Student: The target is a metallo-beta-lactamase domain-containing protein: MKIHTYPLGQMRANCYLVEKEDHCLIIDPADDASFILEKIQERRLKIAGMIATHGHFDHILAVGEMQISYKKIIGKDLPLIIHPKDKFLLKRVVETARHFLNYEPAVIPIESTKNIKEGRFQISDFGFQIIHTPGHTPGSICLYFSDENVLFTGDTLFKMGIGRYDFSYSDKDDLRKSIEKIMKLPDDVVIYPGHGEESTIGEERENVKLFF

The starting antibody Fv, numbered sequentially along each chain, is: VH: DVQLQESGPSLVKPSQTLSLTCSVTGDSVTITYLSWIRKFPGNRLEYMGFVDFTGSSSYNPSLKSRISITRDTSKNQYYLDLNSVTTEDTATYYCANLHYGYWGQGTLVTVSA VL: DIVLTQSPATLSVTPGNSVSLSCRASQSIKKDLHWYQQKSHESPRLLIKYASTRFSGIPSRFSGSGSGTDFTLSINSVETEDFGMYFCQQDRRFPFTFGGGTKLEIK

In silico complex, binder last:
């Protein structure tokens, strides 16, 4: 399994292309749908699915355009897989982006979604666990690939940092509990965060003490 | 160790914009959140807001749309802009990383005609 | 906003005696309360994190207790370098807030 990391958009959110065989999963299609699609085409990959770790605008700006392009080329829907507790954020993408960017981005609306909750999943050749990690947002999730020893943490956990909890829908207690939950994973699990550099569970176990 | 130092004018006229710089030096520890705090005459502290390592900011509602906190990662500098100041904005201004307990030495800004 | 009320406003003490400083929150902040010391012409110095955890390098005569709405900073056997202002601060809910301070002065 190969992981390609693309920090995209003004906020530099990490878009991950997870490659296995001739398929890819897209985690957090942050911005620039043309760029993402070009990278997929260059590698001759088929899209197995498109997943958001949470519903914040800077992780999903490319979704609408990707859905239009996929339907035009392939003739099928490509739903955004997201936890249902974050779907309310999808309705607020333009408003939220204006607030943080101080301008109104041109955003193509997200046409379809598919719910995902905590549990084990198989999409094409990709087997993984969804861990519900609320706090930063109510529907934040981590994707745990136990065979590959990899965790996609979104904005719940960063290298030397934790997610913000100053939003009205955020909850500091939920965030603490969510981080405690993922800190039970093995030390050598590699963390792929929503922003910034990768780390490991073992490295971050000491660092999170500064925030709780 | 990380060191924080505020710089900028010590005197600003009413209705103008107060602009301060926080310079960060020291080891390579990543600053996830950089905060601005001010202390008024009479020792009252006010938390003004922060900017996170993605460049996203959050502000005390008491400052409404007058405040902007930004950063330049290439210079390791953080900026506070406070618009339309009045004499009530006279205070000592600090930049801080609250999680690590690092504070600048503070800079007194007087707003006077 | 969460209001932090510190009492007393001023506390006069003879060095060697022990004191307790109070901070009361307008709503529960669980343990998300921090204590700072600020001496004249200095920046705030973090003493206690999360109600009771001494920050690195802080003398053991400083201790914190409480949860919910009622918090106490205790200084056992006050030393002359301890005189100054003491502030509590919460980070449970944004905007973060500070207490009005307690001035610790020599009697």
């Amino acid at each position: 399994m190969k992981i390609h990391t693309y920090p995209l958009g003004q906020m530099r959110a990490n878009c991950y292309l997870v490659e296995k065989e001739d398929h890819c999963l897209i985690i957090d299609p942050a911005d620039d749908a043309s760029f993402i699609l070009e990278k997929i085409q260059e590698r001759r990959l088929k899209i197995a699915g498109m997943i958001a770790t949470h519903g914040h605008f800077d992780h999903i700006l490319a979704v609408g355009e990707m859905q239009i392009s996929y339907k035009k080329i392939i003739g099928k829907d490509l739903p955004l897989i997201i936890h249902p507790k974050d779907k309310f954020l999808l309705k607020r993408v333009v408003e939220t982006a204006r607030h943080f960017l101080n301008y109104e981005p041109a955003v193509i609306p997200i046409e379809s979604t598919k719910n995902i909750k905590e549990g084990r999943f198989q999409i094409s050749d990709f087997g993984f666990q969804i861990i519900h990690t609320p706090g930063h947002t109510p529907g934040s999730i981590c994707l745990y690939f136990s065979d590959e020893n990899v965790l996609f943490t979104g904005d719940t956990l960063f290298k030397m940092g934790i997610g913000r909890y100053d939003f009205s829908y955020s909850d500091k207690d939920d965030l603490r509990k969510s981080i405690e939950k993922i800190m039970k994973l093995p030390d050598d699990v590699v963390i792929y965060p929503g922003h910034g550099e990768e780390s490991t569970i073992g490295e971050e176990r000491e660092n999170v003490k500064l925030f709780f | 160790d990380v060191q924080l130092q505020e710089s900028g004018p010590s005197l600003v006229k009413p209705s103008q914009t107060l602009s301060l710089t926080c310079s960060v030096t020291g080891d390579s520890v990543t600053i996830t959140y950089l905060s601005w705090i001010r202390k008024f005459p009479g020792n009252r502290l006010e938390y003004m807001g922060f900017v996170d390592f993605t460049g996203s900011s959050s502000y005390n509602p008491s400052l409404k749309s007058r405040i902007s906190i930004t950063r330049d990662t290439s210079k390791n500098q953080y900026y506070l802009d406070l618009n339309s100041v009045t004499t009530e904005d006279t205070a000592t201004y600090y930049c801080a990383n609250l999680h690590y307990g690092y504070w600048g030495q503070g800079t007194l800004v007087t707003v006077s005609a | 906003d969460i209001v932090l009320t510190q009492s007393p406003a001023t506390l006069s003490v003879t060095p060697g005696n022990s004191v307790s400083l109070s901070c009361r929150a307008s709503q529960s902040i669980k343990k998300d309360l921090h204590w700072y010391q600020q001496k004249s012409h200095e920046s705030p110095r973090l003493l206690i994190k999360y109600a009771s955890t001494r920050f690195s390098g802080i003398p053991s005569r400083f201790s914190g207790s409480g949860s919910g709405t009622d918090f106490t900073l205790s200084i056992n056997s006050v030393e002359t370098e301890d005189f100054g202002m003491y502030f509590c601060q919460q980070d449970r809910r944004f905007p973060f807030t500070f207490g009005g301070g307690t001035k610790l002065e020599i009697k």

Tutor: All structures and binding outcomes here are computational predictions, not measurements.

Student: True or false: heavy-chain Y33I with F50W strengthens binding.

Tutor: False; predicted binding gets weaker. Heavy-chain Tyr33 hydrogen-bonds to the backbone of target Ile162 and Arg164, while isoleucine, shorter and without a hydroxyl, makes no lasting contact. The tryptophan keeps phenylalanine's contact with target Arg164 but loses Asp166. The salt bridge from heavy-chain Asp52 to target Arg164 also disappears.

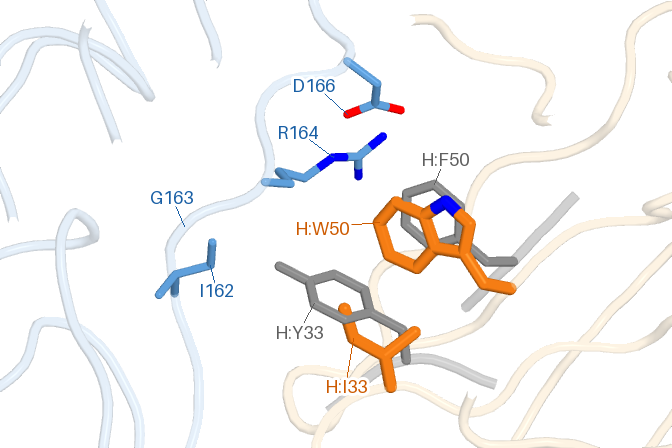
Heavy-chain Y33I and F50W near target Ile162, Arg164 and Asp166, with old side chains gray, new ones orange and target residues blue. Throughout, dashed lines are the polar contacts of just the one model drawn; the description keeps to bonds found in a majority of the models.

Student: Does heavy-chain Y100D with light-chain F96M make the antibody stickier?

Tutor: No, it is predicted to be far less sticky. The tyrosine rests against target Met160 and Leu210, and the phenylalanine against target Tyr165. The variant has no reliable bound arrangement, so I can only infer that losing ring packing is costly.

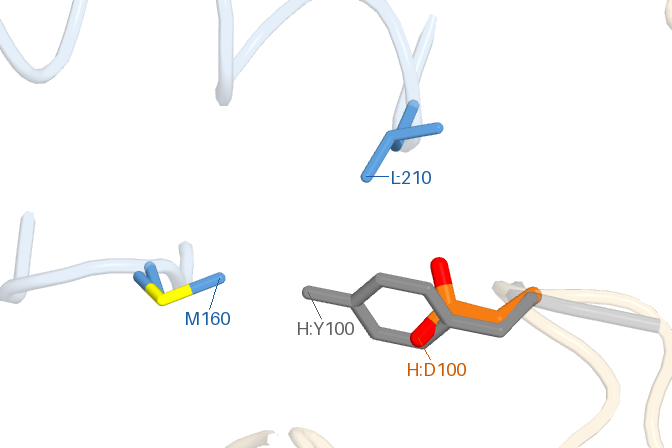
Heavy-chain Y100D overlaid on the earlier pose, beside target Met160 and Leu210.

Student: What is your best estimate for heavy-chain T54L with light-chain Y50G?

Tutor: The pair strengthens binding, by this estimate, and becomes the best design so far. Leucine, like threonine, lies against target His195. Glycine gives up tyrosine's contacts with target Phe211 and Phe212, while light-chain Arg92 switches its salt bridge from target Asp173 to Asp171. These contacts do not readily explain the gain.

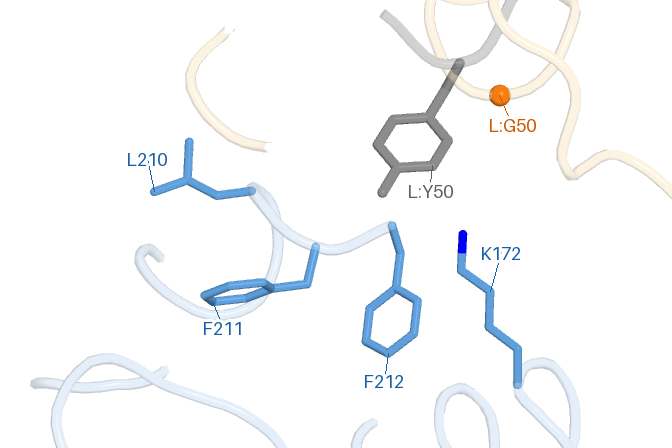
Light-chain Y50G near target Leu210, Phe211 and Phe212.

Student: Explain what heavy-chain Y33K and Y100F with light-chain D32A do.

Tutor: They greatly impair predicted binding, leaving no dependable pose. Lysine replaces a ring that contacts target Ile162, Arg164 and Phe211, and might repel the arginine. Alanine cannot keep aspartate's salt bridge to target Lys172. Phenylalanine could still meet target Leu210, but no mutation is isolated here.

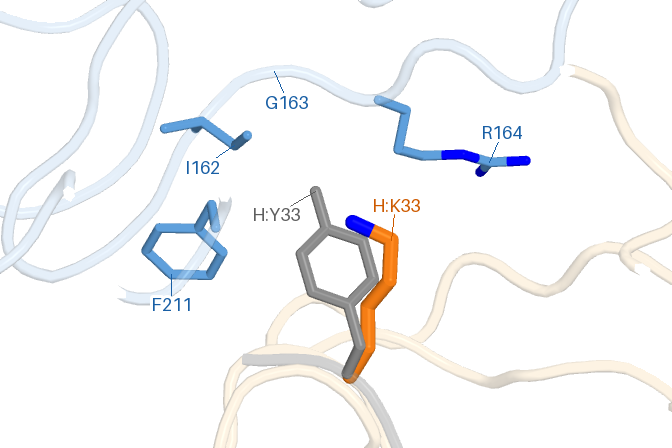
Heavy-chain Y33K overlaid on the earlier pose, beside target Ile162, Arg164 and Phe211.

Student: Is heavy-chain T32Y with H99E a gain or a loss?

Tutor: Seemingly a large loss, as modelled. Threonine only grazes target Met160 and Phe211, whereas tyrosine covers Phe158 through Gly161 and hydrogen-bonds to the Lys159 backbone. Glutamate retains histidine's contact with target Phe211. The added contacts do not explain the loss; perhaps a negative charge is costly beside that nonpolar ring.

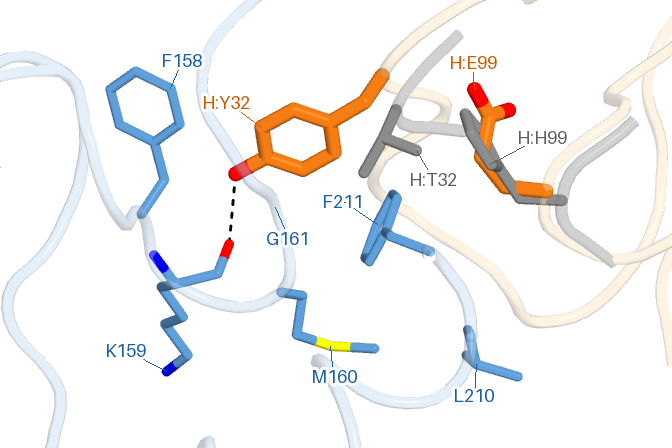
Heavy-chain T32Y and H99E with target Phe158 through Gly161, Leu210 and Phe211.

Student: Suppose heavy-chain D52S and light-chain F96V are introduced. What happens?

Tutor: Binding is expected to weaken sharply, and no trustworthy pose emerges. Neutral serine cannot reproduce aspartate's salt bridge to target Arg164, and valine offers target Tyr165 less surface than phenylalanine. Either could matter.

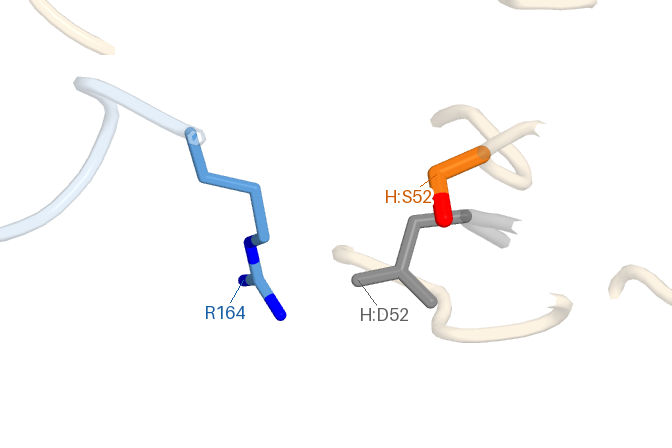
Heavy-chain D52S beside target Arg164.

Student: True or false: heavy-chain Y33F with S58Y strengthens binding.

Tutor: False; computed binding gets weaker. The original tyrosine and serine hydrogen-bond to the target's Ile162 backbone and Asp166, respectively. The variant sits differently, with phenylalanine against target Gln122 and the new tyrosine against target Ser124. Those hydrogen bonds may therefore help position the antibody.

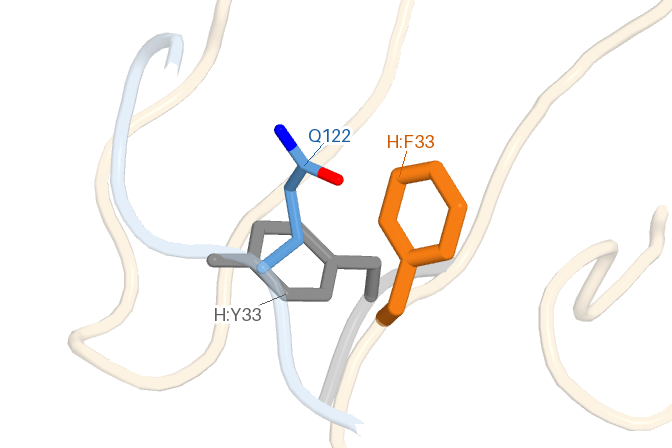
Heavy-chain Y33F beside target Gln122, with the earlier antibody overlaid on the new pose.

Student: Does heavy-chain Y100K with light-chain F94I make it stickier?

Tutor: No, far less sticky in the prediction. Beforehand, tyrosine touches target Leu210 and phenylalanine touches target Asp166. Both rings are removed, and without a credible pose their separate effects are unclear.

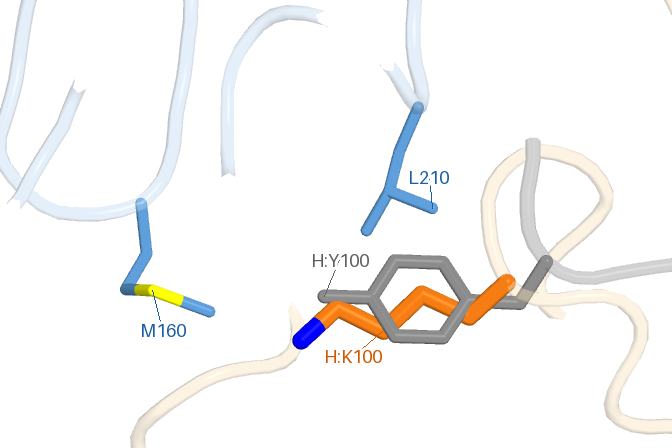
Heavy-chain Y100K near target Met160 and Leu210.

Student: Would you estimate that heavy-chain T32N with Y100K strengthens, weakens or preserves binding?

Tutor: Strengthens, by this prediction, making it the best design so far. Asparagine's amide turns threonine's glancing contact into a hydrogen bond with the target's Met160 backbone. Lysine keeps the contact with target Leu210, plausibly through its hydrocarbon stem. Since lysine is tolerated here, light-chain F94I may explain the previous trial, although asparagine could instead be compensating for the lysine.

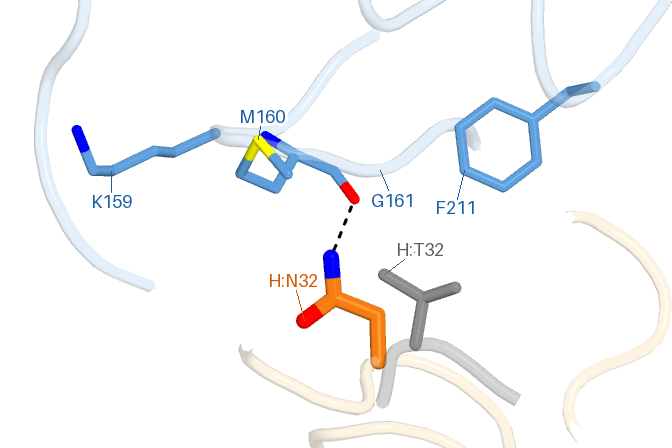
Heavy-chain T32N near target Lys159, Met160 and Gly161.

Student: Explain the effect of heavy-chain Y33L and S56I with light-chain D91R.

Tutor: They severely impair modelled binding, and the antibody's placement becomes uncertain. The nonpolar replacements cannot make the side-chain hydrogen bonds that tyrosine offers target Ile162 and serine offers target Arg164. Arginine also reverses the charge that pairs with target Lys172, probably turning attraction into repulsion.

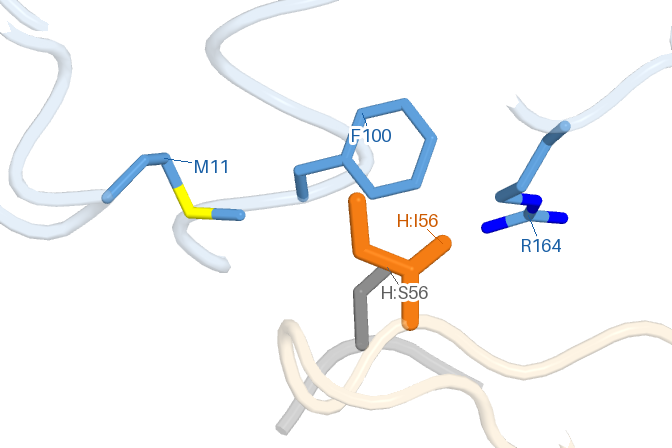
Heavy-chain S56I near target Met11, Phe100 and Arg164.

Student: In your view, is heavy-chain L54Q with light-chain F96W a gain or a loss?

Tutor: Seemingly neither; a predicted wash, so neither is kept. Glutamine preserves leucine's contact with target His195 and adds a hydrogen bond. Tryptophan still lies against target Tyr165 and also reaches Asp166. Both appear tolerated, but the extra contacts bring no net benefit.

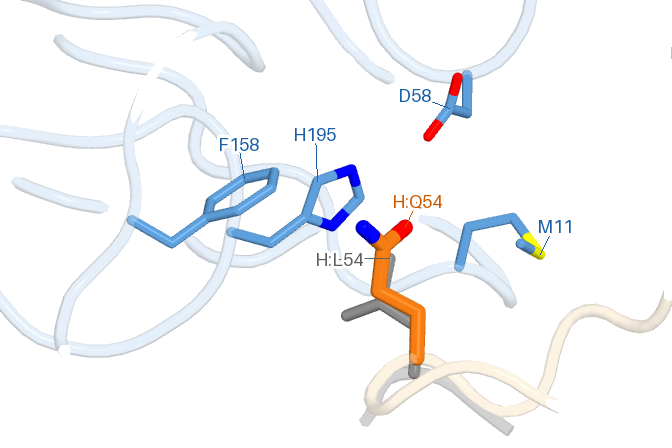
Heavy-chain L54Q near target Phe158 and His195.

Student: Suppose light-chain D32S and F96Y are introduced. What happens to binding?

Tutor: It is predicted to weaken greatly, with no convincing pose. Serine lacks the charge that pairs aspartate with target Lys172. Tyrosine keeps a ring for target Tyr165, but its hydroxyl may fit poorly. This trial cannot separate those explanations.

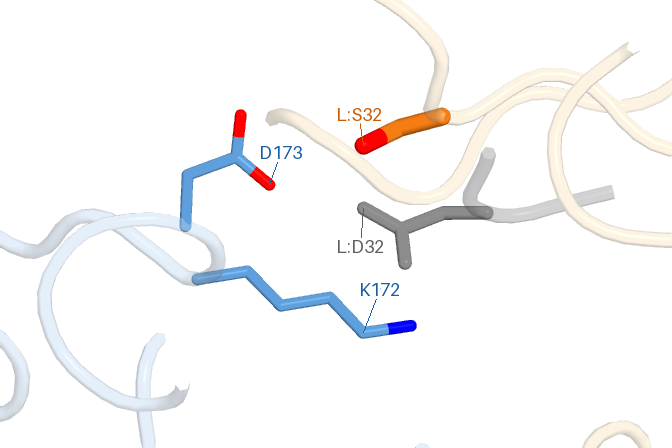
Light-chain D32S beside target Lys172 and Asp173.

Student: True or false: heavy-chain F53L and L54T with light-chain R92Q strengthen binding.

Tutor: True, predicted binding improves, and this becomes the best design so far. Leucine retains phenylalanine's contacts with target Phe158 and His195, and the restored threonine still meets His195. Glutamine gives up arginine's salt bridge to target Asp171 and only brushes the surface.

Elsewhere, heavy-chain Asn32 and Tyr33 gain hydrogen bonds to the backbone of target Lys159 and Arg164, respectively. Heavy-chain His99 reaches target Leu210, and light-chain Lys30 no longer sits near the like-charged target Lys177. The benefit may come from this subtle reseating.

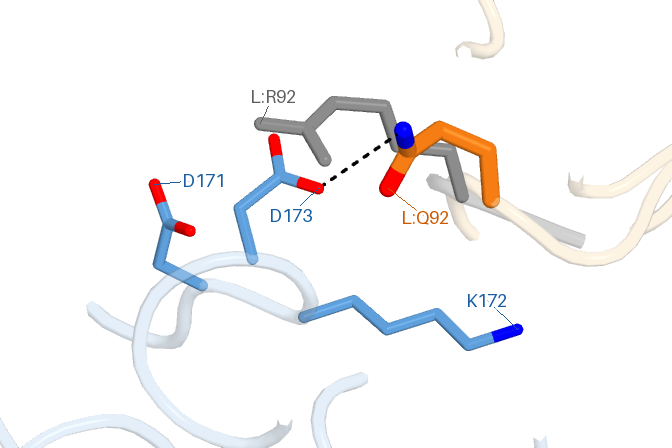
Light-chain R92Q near target Asp171, Lys172 and Asp173.

Student: Does heavy-chain T54S with light-chain F96M make it stickier?

Tutor: No, much less sticky, as computed. Serine keeps threonine's contact with target His195, but methionine hardly reaches target Tyr165, and heavy-chain His99 loses target Leu210. Losing the phenylalanine ring is a plausible cause, since both trials containing light-chain F96M fare badly, though neither isolates it.

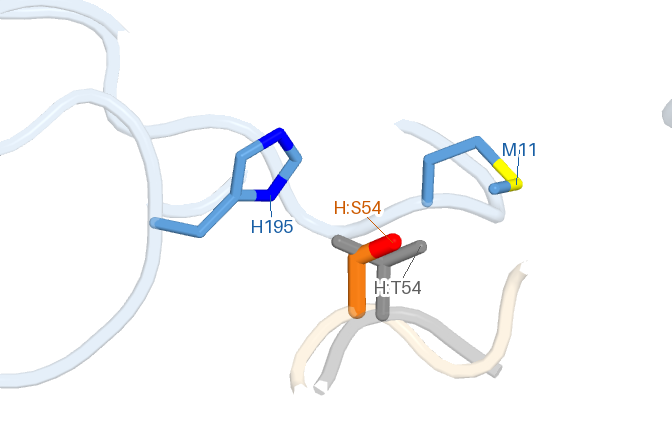
Heavy-chain T54S near target Met11 and His195.

Student: What is your estimate for heavy-chain Y33V with L53A?

Tutor: The pair weakens predicted binding greatly, with no well-defined pose. Valine cannot reproduce tyrosine's hydrogen bonds to target Ile162 and Arg164, and alanine is probably too short to span target Phe158 and His195 as leucine does.

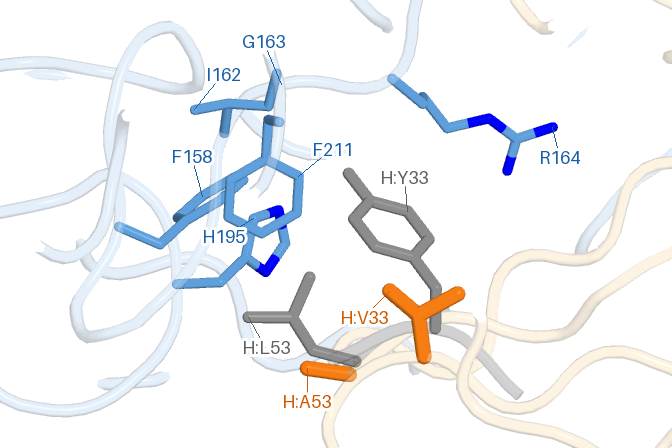
Heavy-chain Y33V and L53A overlaid on the earlier pose, near target Phe158, Ile162, Arg164 and His195.

Student: Which design is best overall?

Tutor: The one carrying heavy-chain T32N, F53L and Y100K with light-chain Y50G and R92Q. Its interface is confidently modelled, and its predicted binding is far better than the starting antibody's: VH: DVQLQESGPSLVKPSQTLSLTCSVTGDSVTINYLSWIRKFPGNRLEYMGFVDLTGSSSYNPSLKSRISITRDTSKNQYYLDLNSVTTEDTATYYCANLHKGYWGQGTLVTVSA VL: DIVLTQSPATLSVTPGNSVSLSCRASQSIKKDLHWYQQKSHESPRLLIKGASTRFSGIPSRFSGSGSGTDFTLSINSVETEDFGMYFCQQDQRFPFTFGGGTKLEIK

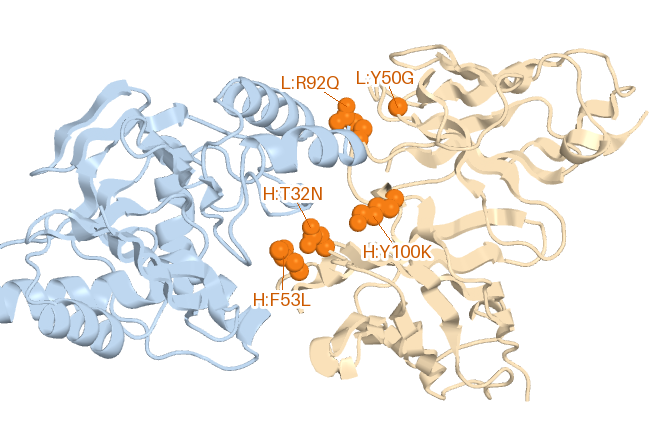
The final complex, with the target pale blue, the antibody pale orange and side chains differing from the start as orange spheres.

Student: What does this target want from a binder?

Tutor: On the heavy chain, the predictions favor hydrogen bonds from Asn32 and Tyr33 to the target's loop backbone. They also favor acidic Asp52 and small, polar Ser56 at target Arg164, with Ser58 at target Asp166 and Phe50 against both. Heavy-chain Leu53 supplies nonpolar packing against target Phe158 and His195, while heavy-chain His99 and Lys100 cover the target's Leu210 and Phe211 patch.

On the light chain, they favor acidic Asp32 and Asp91 around target Lys172, Phe94 against target Asp166, and phenylalanine or possibly tryptophan at position 96 against target Tyr165.

They argue against replacing heavy-chain Tyr33, removing those acidic partners, shrinking those light-chain rings, or adding acids at heavy-chain positions 99 and 100. Because the mutations come in groups, each preference remains an inference, and extra contacts alone do not ensure better predicted binding.